# Substitutions in a minibinder against a STAS/SEC14 domain-containing protein

The target, a STAS/SEC14 domain-containing protein from Spartinivicinus, had this sequence: MLEIFPLISDKIIAIEVDGKIEKIDVDRLIKIIDDKLKHHSQLNIFVEMKNFSGIALDALIEELKFALSHFKKFGKKAIVSDKAWIEKAVVISDKLFPSIEVQSFAPEEREKAIEWLAE

The starting design, a 70-residue minibinder with three helices, had this sequence: NKDKKLEKLFRKFIKVATKVFEMFDENDDEDDEEIQKELKELEKILEELFEYAQGSDNKEEVYAFLFFAI

This is the structural model for those sequences.
Amino acid sequence: MLEIFPLISDKIIAIEVDGKIEKIDVDRLIKIIDDKLKHHSQLNIFVEMKNFSGIALDALIEELKFALSHFKKFGKKAIVSDKAWIEKAVVISDKLFPSIEVQSFAPEEREKAIEWLAE
Amino acid sequence: NKDKKLEKLFRKFIKVATKVFEMFDENDDEDDEEIQKELKELEKILEELFEYAQGSDNKEEVYAFLFFAI
């Protein structure tokens, strides 16, 4: 399940991941991003991983297609997680999308992540 | 062996995704025939990755790499 919630900045898309991500979750996220892009030329992403138990294949394919066609619309991505392996995902993201700055943060660094995205 | 196959698929995924990234960087037409061809190749590689990961003890880690990296 993917929940989108507001932060102080309207340019930050804030996402909480808790459980399995389904295609309908990705479709909702894309719609919100497209709506915000009507008012902003670039957005930042905040992703907080509460629990991750998987993603449906069609959801992942949809996310990939969107990312590859919209990568220029994003400047920074912050990932808040207690999982050590998330740093490997950051390395992969840097290779896939060199124009997007990606950083991981521990759960206790949540405010640090938000501050970094507002810079 | 399974570990080497998964690594090879992942390397291929990154290679094709990087190519698509560069193509979109030069030409932002989503309907471009060459871009669509490479996107379909990327989908195929992703499906193969997903299938191989399903039998793995670390499948959640593989799926998370793909989701959070993308």
């Amino acid at each position: 399940m993917l929940e989108i919630f507001p932060l102080i900045s309207d340019k930050i898309i804030a996402i909480e991941v808790d459980g399995k991500i389904e295609k309908i979750d990705v479709d909702r996220l894309i719609k919100i991003i497209d709506d915000k892009l009507k008012h902003h030329s670039q957005l930042n992403i905040f992703v907080e991983m509460k629990n991750f138990s998987g993603i449906a294949l069609d959801a992942l394919i949809e996310e990939l297609k969107f990312a590859l066609s919209h990568f220029k619309k994003f400047g920074k991505k912050a990932i808040v997680s207690d999982k050590a392996w998330i740093e490997k995902a950051v390395v992969i993201s840097d290779k896939l999308f060199p124009s997007i700055e990606v950083q991981s943060f521990a759960p206790e660094e949540r405010e640090k992540a938000i501050e970094w995205l507002a810079e | 062996n399974k570990d080497k196959k998964l690594e090879k698929l992942f390397r291929k995924f990154i290679k094709v995704a990087t190519k698509v990234f560069e193509m979109f960087d030069e030409n932002d037409d989503e309907d471009d025939e060459e871009i669509q061809k490479e996107l379909k190749e990327l989908e195929k590689i992703l499906e193969e990755l997903f299938e191989y990961a399903q039998g793995s003890d670390n499948k959640e880690e593989v799926y998370a790499f793909l989701f959070f990296a993308i």

The site was largely hydrophobic. It included one helical stretch of the target carrying L57, L60, I61, L64 and L68, another carrying W85, I86, I92 and L96, and the strand residues V17, V47, M49 and I79. Lysines such as K65, K72, K77 and K88 offered polar partners.

All structures and binding outcomes described here were computed rather than measured. Each step was applied to the best design so far, called the baseline, and compared with it.

## 1. F24L, E60S and E61Y

In this binder, F24L, E60S and E61Y together reduced predicted binding. In the baseline, F24 of helix 1 rested on the target's L68 and S69. In helix 3, E60 grazed the target's F52 and S53, and E61 lay against its W85. The variant gave no reliable pose, so the loss could not be traced to any one substitution, and none was kept.

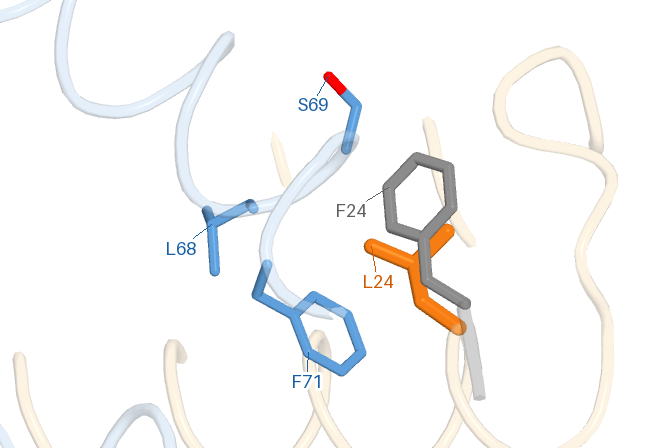
Binder substitution F24L beside target L68, S69 and F71, with the old side chain in gray, the new one in orange and target residues in blue. These views use one predicted model apiece and draw its polar contacts as dashes; some don't hold up in repeat predictions, and the text doesn't count them.

## 2. F24N, D25I and L46W

The predictions indicated that F24N, D25I and L46W left the binder holding the target less tightly, and the baseline stood. Binder D25 had formed a salt bridge with the target's K72, which isoleucine cannot do. Binder L46, in helix 2, had lain against target L60 and I61, where tryptophan may have been too bulky, while asparagine offered less nonpolar surface than F24. Without a dependable model of the complex, these explanations remained conjecture.

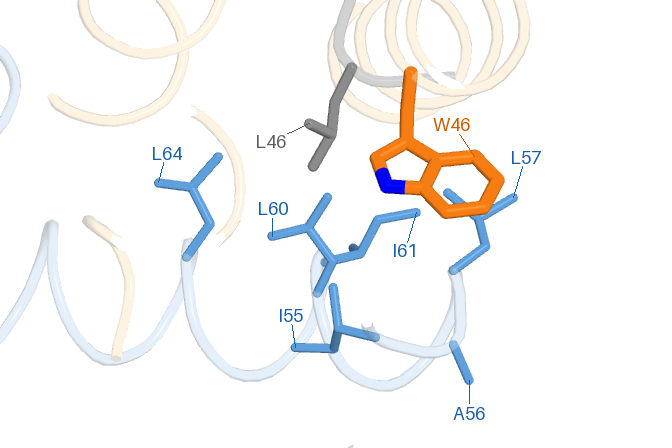
Binder substitution L46W near target L57, L60, I61 and L64.

## 3. F13M, F24Y and E61S

The combination of F13M, F24Y and E61S reduced predicted affinity and was discarded. Binder F13, in helix 1, had touched the target's L64 and L96, and the variant could not be placed with confidence. Leucine, asparagine and tyrosine had now all appeared at binder position 24 in weaker designs, but never alone, so a need for phenylalanine was not established.

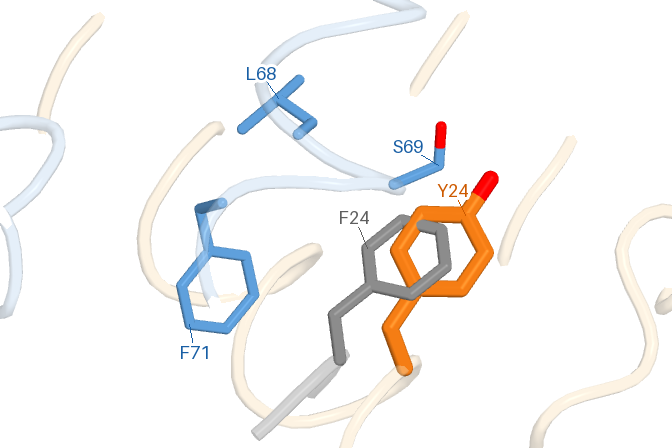
Binder substitution F24Y near target L68, S69 and F71.

## 4. E47R

With E47R, binding was expected to increase, and this variant became the baseline. Arginine lay against the target's L57 from helix 2, just as glutamate had. Elsewhere, binder F21 gained contact with target L68 and L96 and left P98. The long aliphatic stem of arginine may have covered the leucine better, but the contacts did not clearly explain the gain.

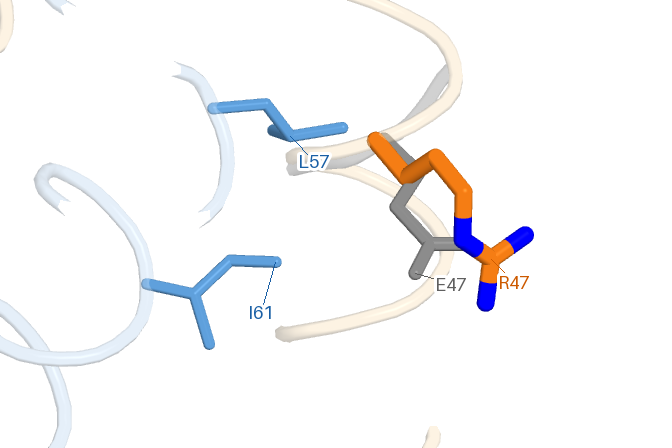
Binder substitution E47R beside target L57 and I61.

## 5. A17D, E30L and L66I

The mutant carrying A17D, E30L and L66I showed greatly diminished predicted binding and was set aside. Binder A17 had only brushed the target's L96, and the loop residue E30 its S69, while binder L66 had rested on target L60. No credible pose emerged. Placing a charged aspartate beside a leucine was one plausible cost, although it was not tested separately.

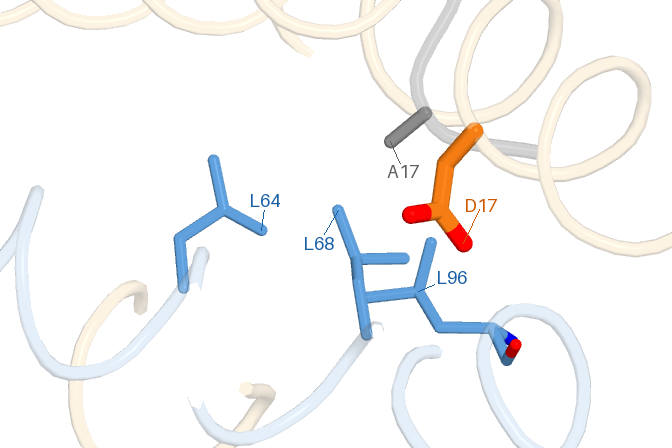
Binder substitution A17D near target L64, L68 and L96.

## 6. L66I

On its own, L66I reduced predicted binding and was not retained. Isoleucine still met the target's L60, while binder F21 shifted from target L68 back to P98. Branching close to the backbone may have suited helix 3 less well than leucine did. The loss was smaller than in step 5, suggesting that A17D, E30L or both had contributed there.

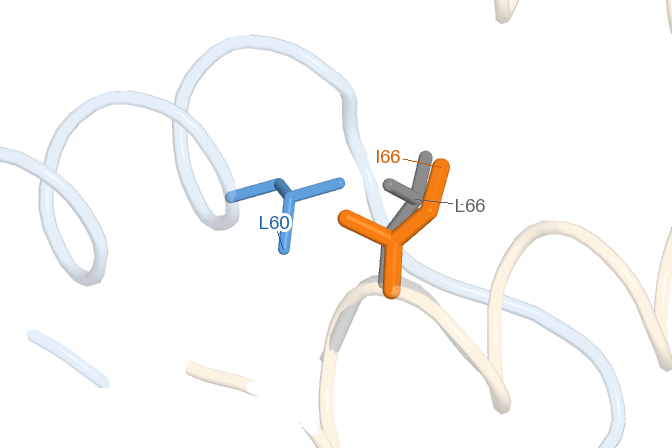
Binder substitution L66I beside target L60.

## 7. F65D, F67G and F68R

As modelled, F65D, F67G and F68R left the binder binding far less tightly, so the baseline was unchanged. All three phenylalanines belonged to helix 3. F65 had covered the target's W85, K88, A89 and I92; F67 its V17, I21, I55 and E63; and F68 its V47, M49, I79 and I86. Exchanging them for two charges and a glycine probably removed too much hydrophobic surface at once, and no trustworthy pose remained.

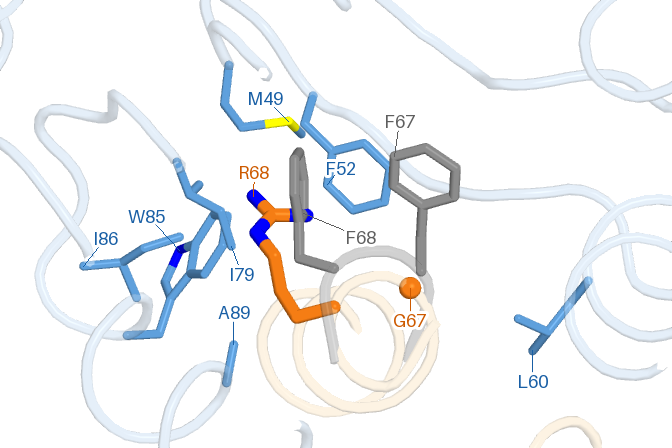
Binder substitutions F68R and F67G among target M49, F52, L60, I79, W85 and I86.

## 8. F21L

The F21L substitution was roughly neutral with respect to predicted affinity and was not adopted. Leucine kept the contacts of binder F21 with the target's L68, L96 and F97, and also reached F71. This patch apparently accepted an aliphatic side chain about as readily as an aromatic one.

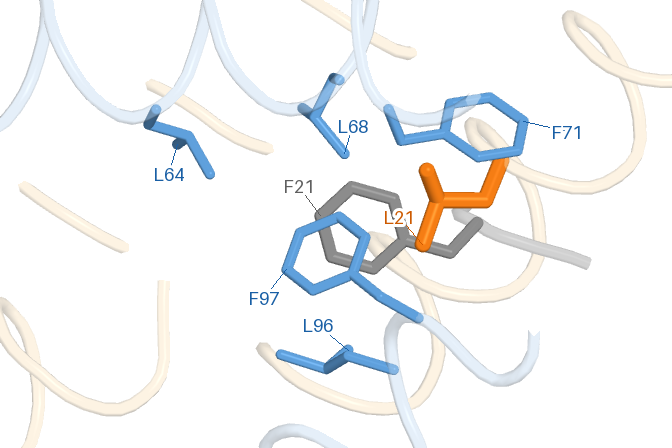
Binder substitution F21L near target L68, F71, L96 and F97.

## 9. I70H

Once I70H was introduced, binding was expected to fall far below that of the baseline, which was kept. Isoleucine, the binder's C-terminal residue, had nestled against the target's E63 and L64. The histidine variant had no well-defined pose. A rigid, polar ring may have fitted poorly where an aliphatic chain had sat.

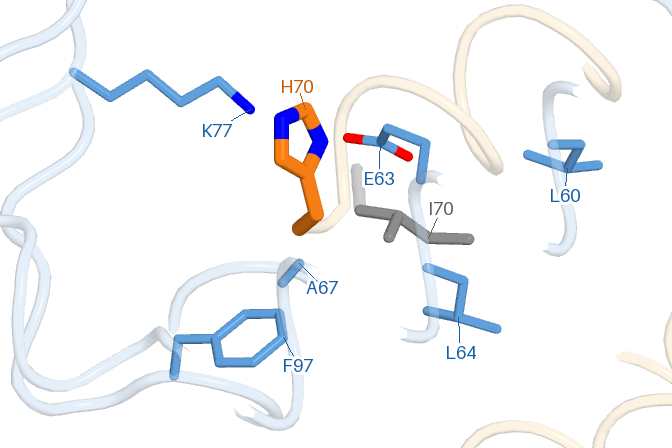
Binder substitution I70H near target L60, E63, L64 and F97.

## 10. Y63K, F68V and I70N

In the mutant combining Y63K, F68V and I70N, predicted binding was sharply diminished, and the substitutions were dropped. Binder Y63 had lain on the target's F52, and lysine removed that aromatic pairing. Valine shortened the side chain directed at the target's strands, and asparagine again made the terminal residue polar. The placement of the binder was uncertain, and the three effects could not be separated.

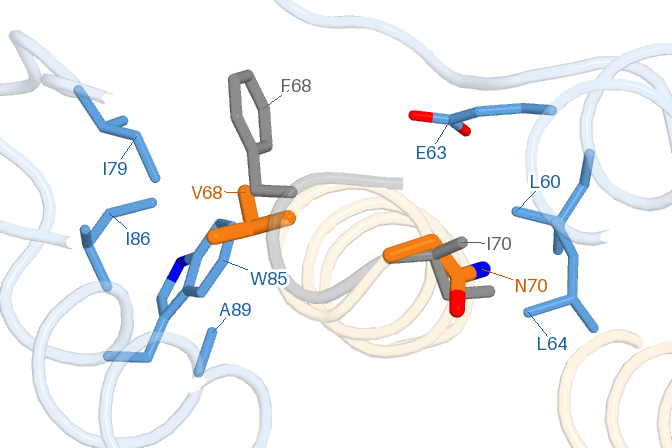
Binder substitutions F68V and I70N near target L60, E63, L64, I79 and I86.

## 11. I70Y

In this binder, I70Y greatly reduced predicted binding and was rejected. As with histidine, the isoleucine's packing against target E63 and L64 gave way to an unresolved pose. The two single substitutions together suggested that this space was ill suited to a ring bearing a polar group, whether through its shape or its polarity.

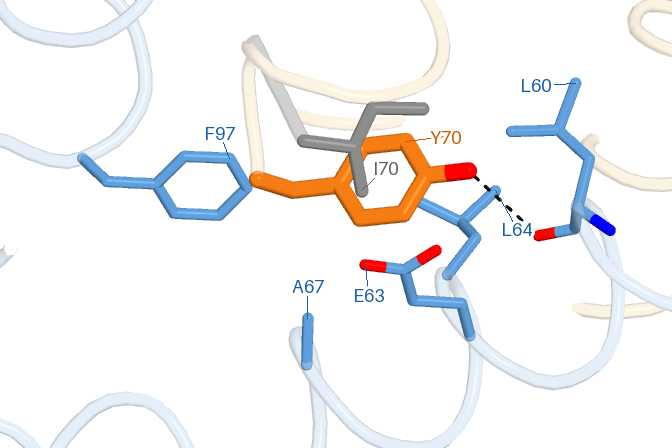
Binder substitution I70Y near target L60, E63, L64 and A67.

## 12. D28Q, F68E and A69G

According to the predictions, D28Q, F68E and A69G left the binder binding about as tightly as before, and the baseline was retained. Binder E68 lost the ring's contacts with target V47 and I86, but kept M49, I79 and the backbone hydrogen bond to K77. It also formed a salt bridge with that lysine, which may have offset the lost packing. Binder G69 only skimmed target A89 and I92 and lacked alanine's hydrogen bond to S93, while Q28 gave up a marginal contact with target K72. A ring at binder position 68 was thus dispensable in this combination.

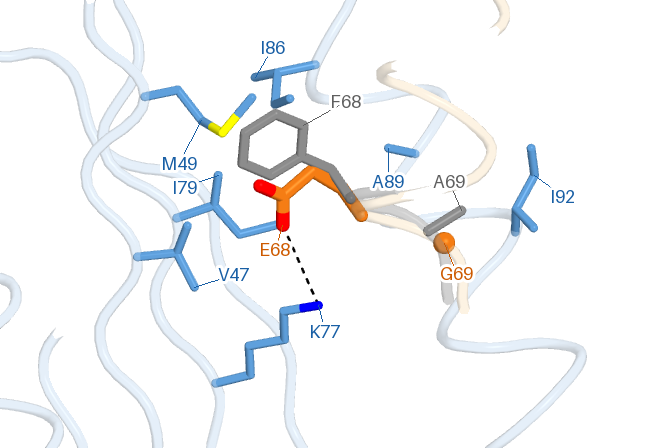
Binder substitutions F68E and A69G near target M49, K77, I79, A89 and I92.

## 13. F65I

The F65I substitution enhanced predicted affinity and was carried forward. Isoleucine stayed against the target's W85, K88 and A89 but no longer reached I92, which binder F10 now contacted. Binder E61 gained a salt bridge with target K88, and binder F68 reached target V17. The smaller side chain may have let helix 3 settle more favorably into the site.

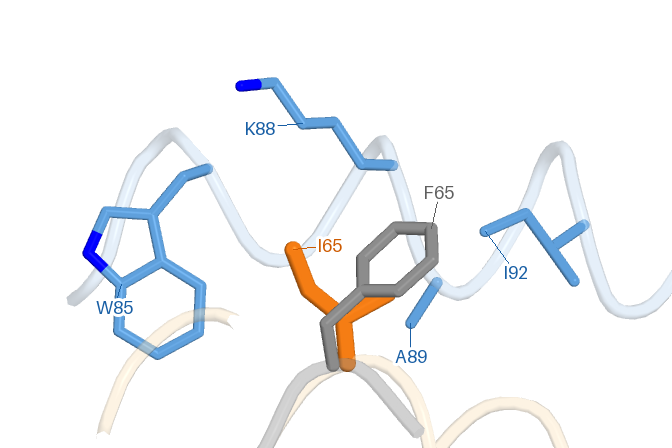
Binder substitution F65I beside target W85, K88, A89 and I92.

## 14. E61F

With E61F, binding was expected to decrease steeply, and glutamate was kept. Phenylalanine lay against the target's W85 and K88, and binder F68 picked up target F52, but the salt bridge to K88 was gone. The charge pair was apparently worth more than the added nonpolar contact.

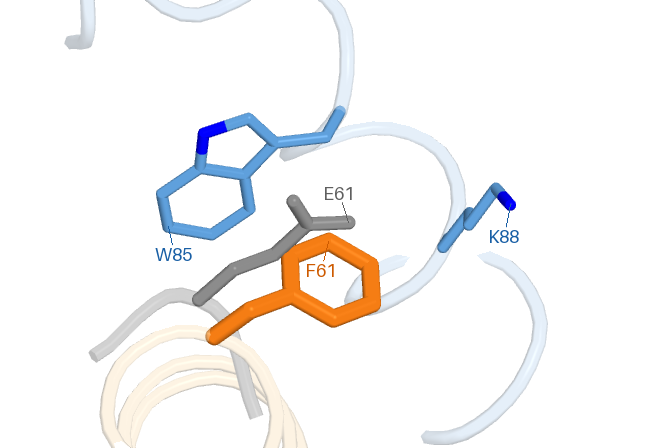
Binder substitution E61F beside target W85 and K88.

## 15. E60W, E61K and A69L

The mutant with E60W, E61K and A69L had much weaker predicted binding and was not pursued. Binder W60 leaned on the target's S53 and G54. Binder K61 made no lasting contact, perhaps because target K88 repelled it. Binder L69 touched target I92 and L96 but lost the backbone hydrogen bond to S93, and several contacts from helices 1 and 2 also disappeared. Losing the salt bridge echoed step 14, though the bulkier side chains may have shared responsibility.

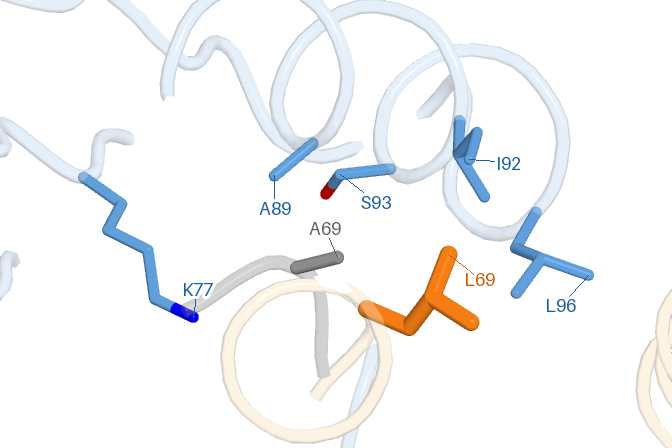
Binder substitution A69L near target A89, I92, S93 and L96.

## 16. F21Y, F50Y and A69S

In this binder, F21Y, F50Y and A69S boosted predicted binding, and all three entered the baseline. Each added a hydroxyl group. Binder Y21 stayed on the target's F71 and F97, traded L68 and L96 for P98, and hydrogen-bonded to S99. Binder Y50, in helix 2, remained against target A56, L57 and L60 while hydrogen-bonding to the backbone of I55 and L57. Binder S69 preserved alanine's contacts and fitted more closely against target S93. Adding polar bonds while keeping most of the packing plausibly helped, but no single substitution could be credited.

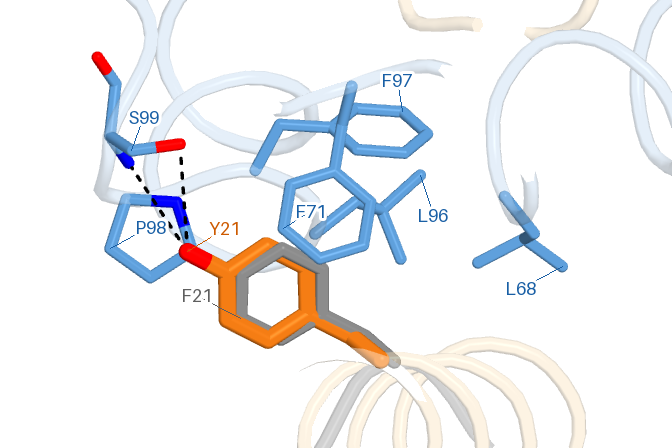
Binder substitution F21Y near target F71, F97, P98 and S99.

## 17. F13H, Y21Q and F67M

The models indicated that F13H, Y21Q and F67M left the binder holding the target far less tightly, and none was kept. Binder H13 scarcely reached the target's L64, on which phenylalanine had rested. Binder Q21 kept target F71 and F97 but lost P98 and the bond to S99. Binder M67 retained target I21, F52 and I55 but lost V17 and E63. Thinner hydrophobic coverage across several patches was a likely cause.

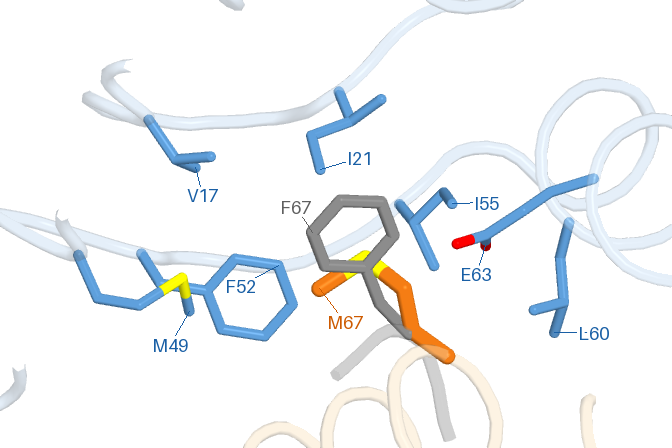
Binder substitution F67M among target V17, I21, F52, I55 and E63.

## 18. F67W

The F67W substitution left predicted affinity essentially unchanged, so phenylalanine remained. Tryptophan kept the target's V17, I21 and I55, reached L2, V47 and L60, and lost F52 and E63. The pocket evidently had room for a larger ring, but the new contacts seemed only to balance those given up.

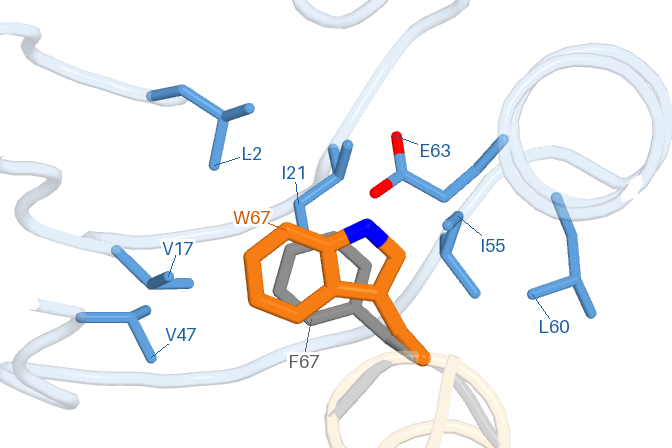
Binder substitution F67W among target L2, V17, I21, V47, I55 and L60.

## 19. E43I, A64G and I70M

Once E43I, A64G and I70M were introduced, binding was expected to increase, and the variant became the baseline. Binder I43 remained against the target's I61 and K65 without glutamate's salt bridge. Binder G64 largely withdrew from target F52 and W85, while binder F68 gained W85. Binder M70 kept target E63 and L64 and extended to L60, consistent with a preference for an aliphatic chain there. Binder Y21 regained target L96 but lost its bond to S99. Better nonpolar packing may have outweighed the lost polar bonds, although the individual contributions were unknown.

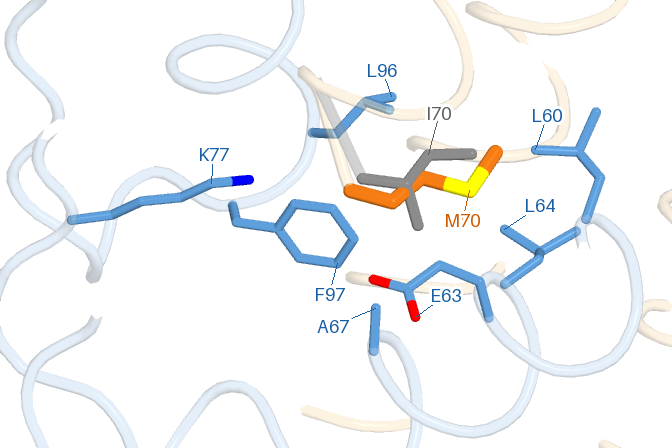
Binder substitution I70M near target L60, E63 and L64.

## The resulting design and the demands of the site

The best design carried F21Y, E43I, E47R, F50Y, A64G, F65I, A69S and I70M. Its interface was modelled with confidence, and its predicted binding far exceeded that of the starting design.

Its sequence was: NKDKKLEKLFRKFIKVATKVYEMFDENDDEDDEEIQKELKELIKILRELYEYAQGSDNKEEVYGILFFSM

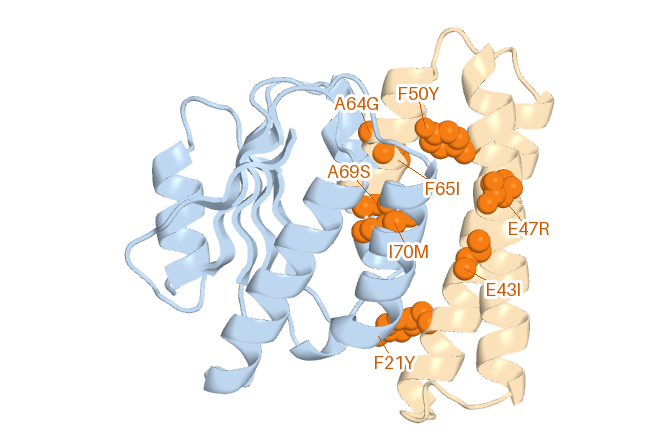
The final complex, with the target in pale blue, the binder in pale orange and the side chains that differ from the start as orange spheres.

The predictions favored a binder whose third helix and C-terminus filled the target's hydrophobic site. Among the binder's positions, 67 suited phenylalanine or tryptophan, 65 favored isoleucine over phenylalanine, and 66 favored leucine over isoleucine. Position 68 held phenylalanine, although glutamate paired with target K77 was tolerated in one combination. The better designs had a small residue at 69 and isoleucine or methionine at 70.

Helices 1 and 2 covered the neighboring surface with binder F13, F24 and L46, none of which was tested alone, and with leucine or an aromatic residue at 21. Arginine was favored over glutamate at 47, and tyrosine at 50 could bond to the target's backbone. Binder E61 paired with target K88, and binder D25 and D28 with target K72.

The predictions argued against replacing binder E61, against histidine or tyrosine at 70, and against stripping several large hydrophobic side chains from the interface at once.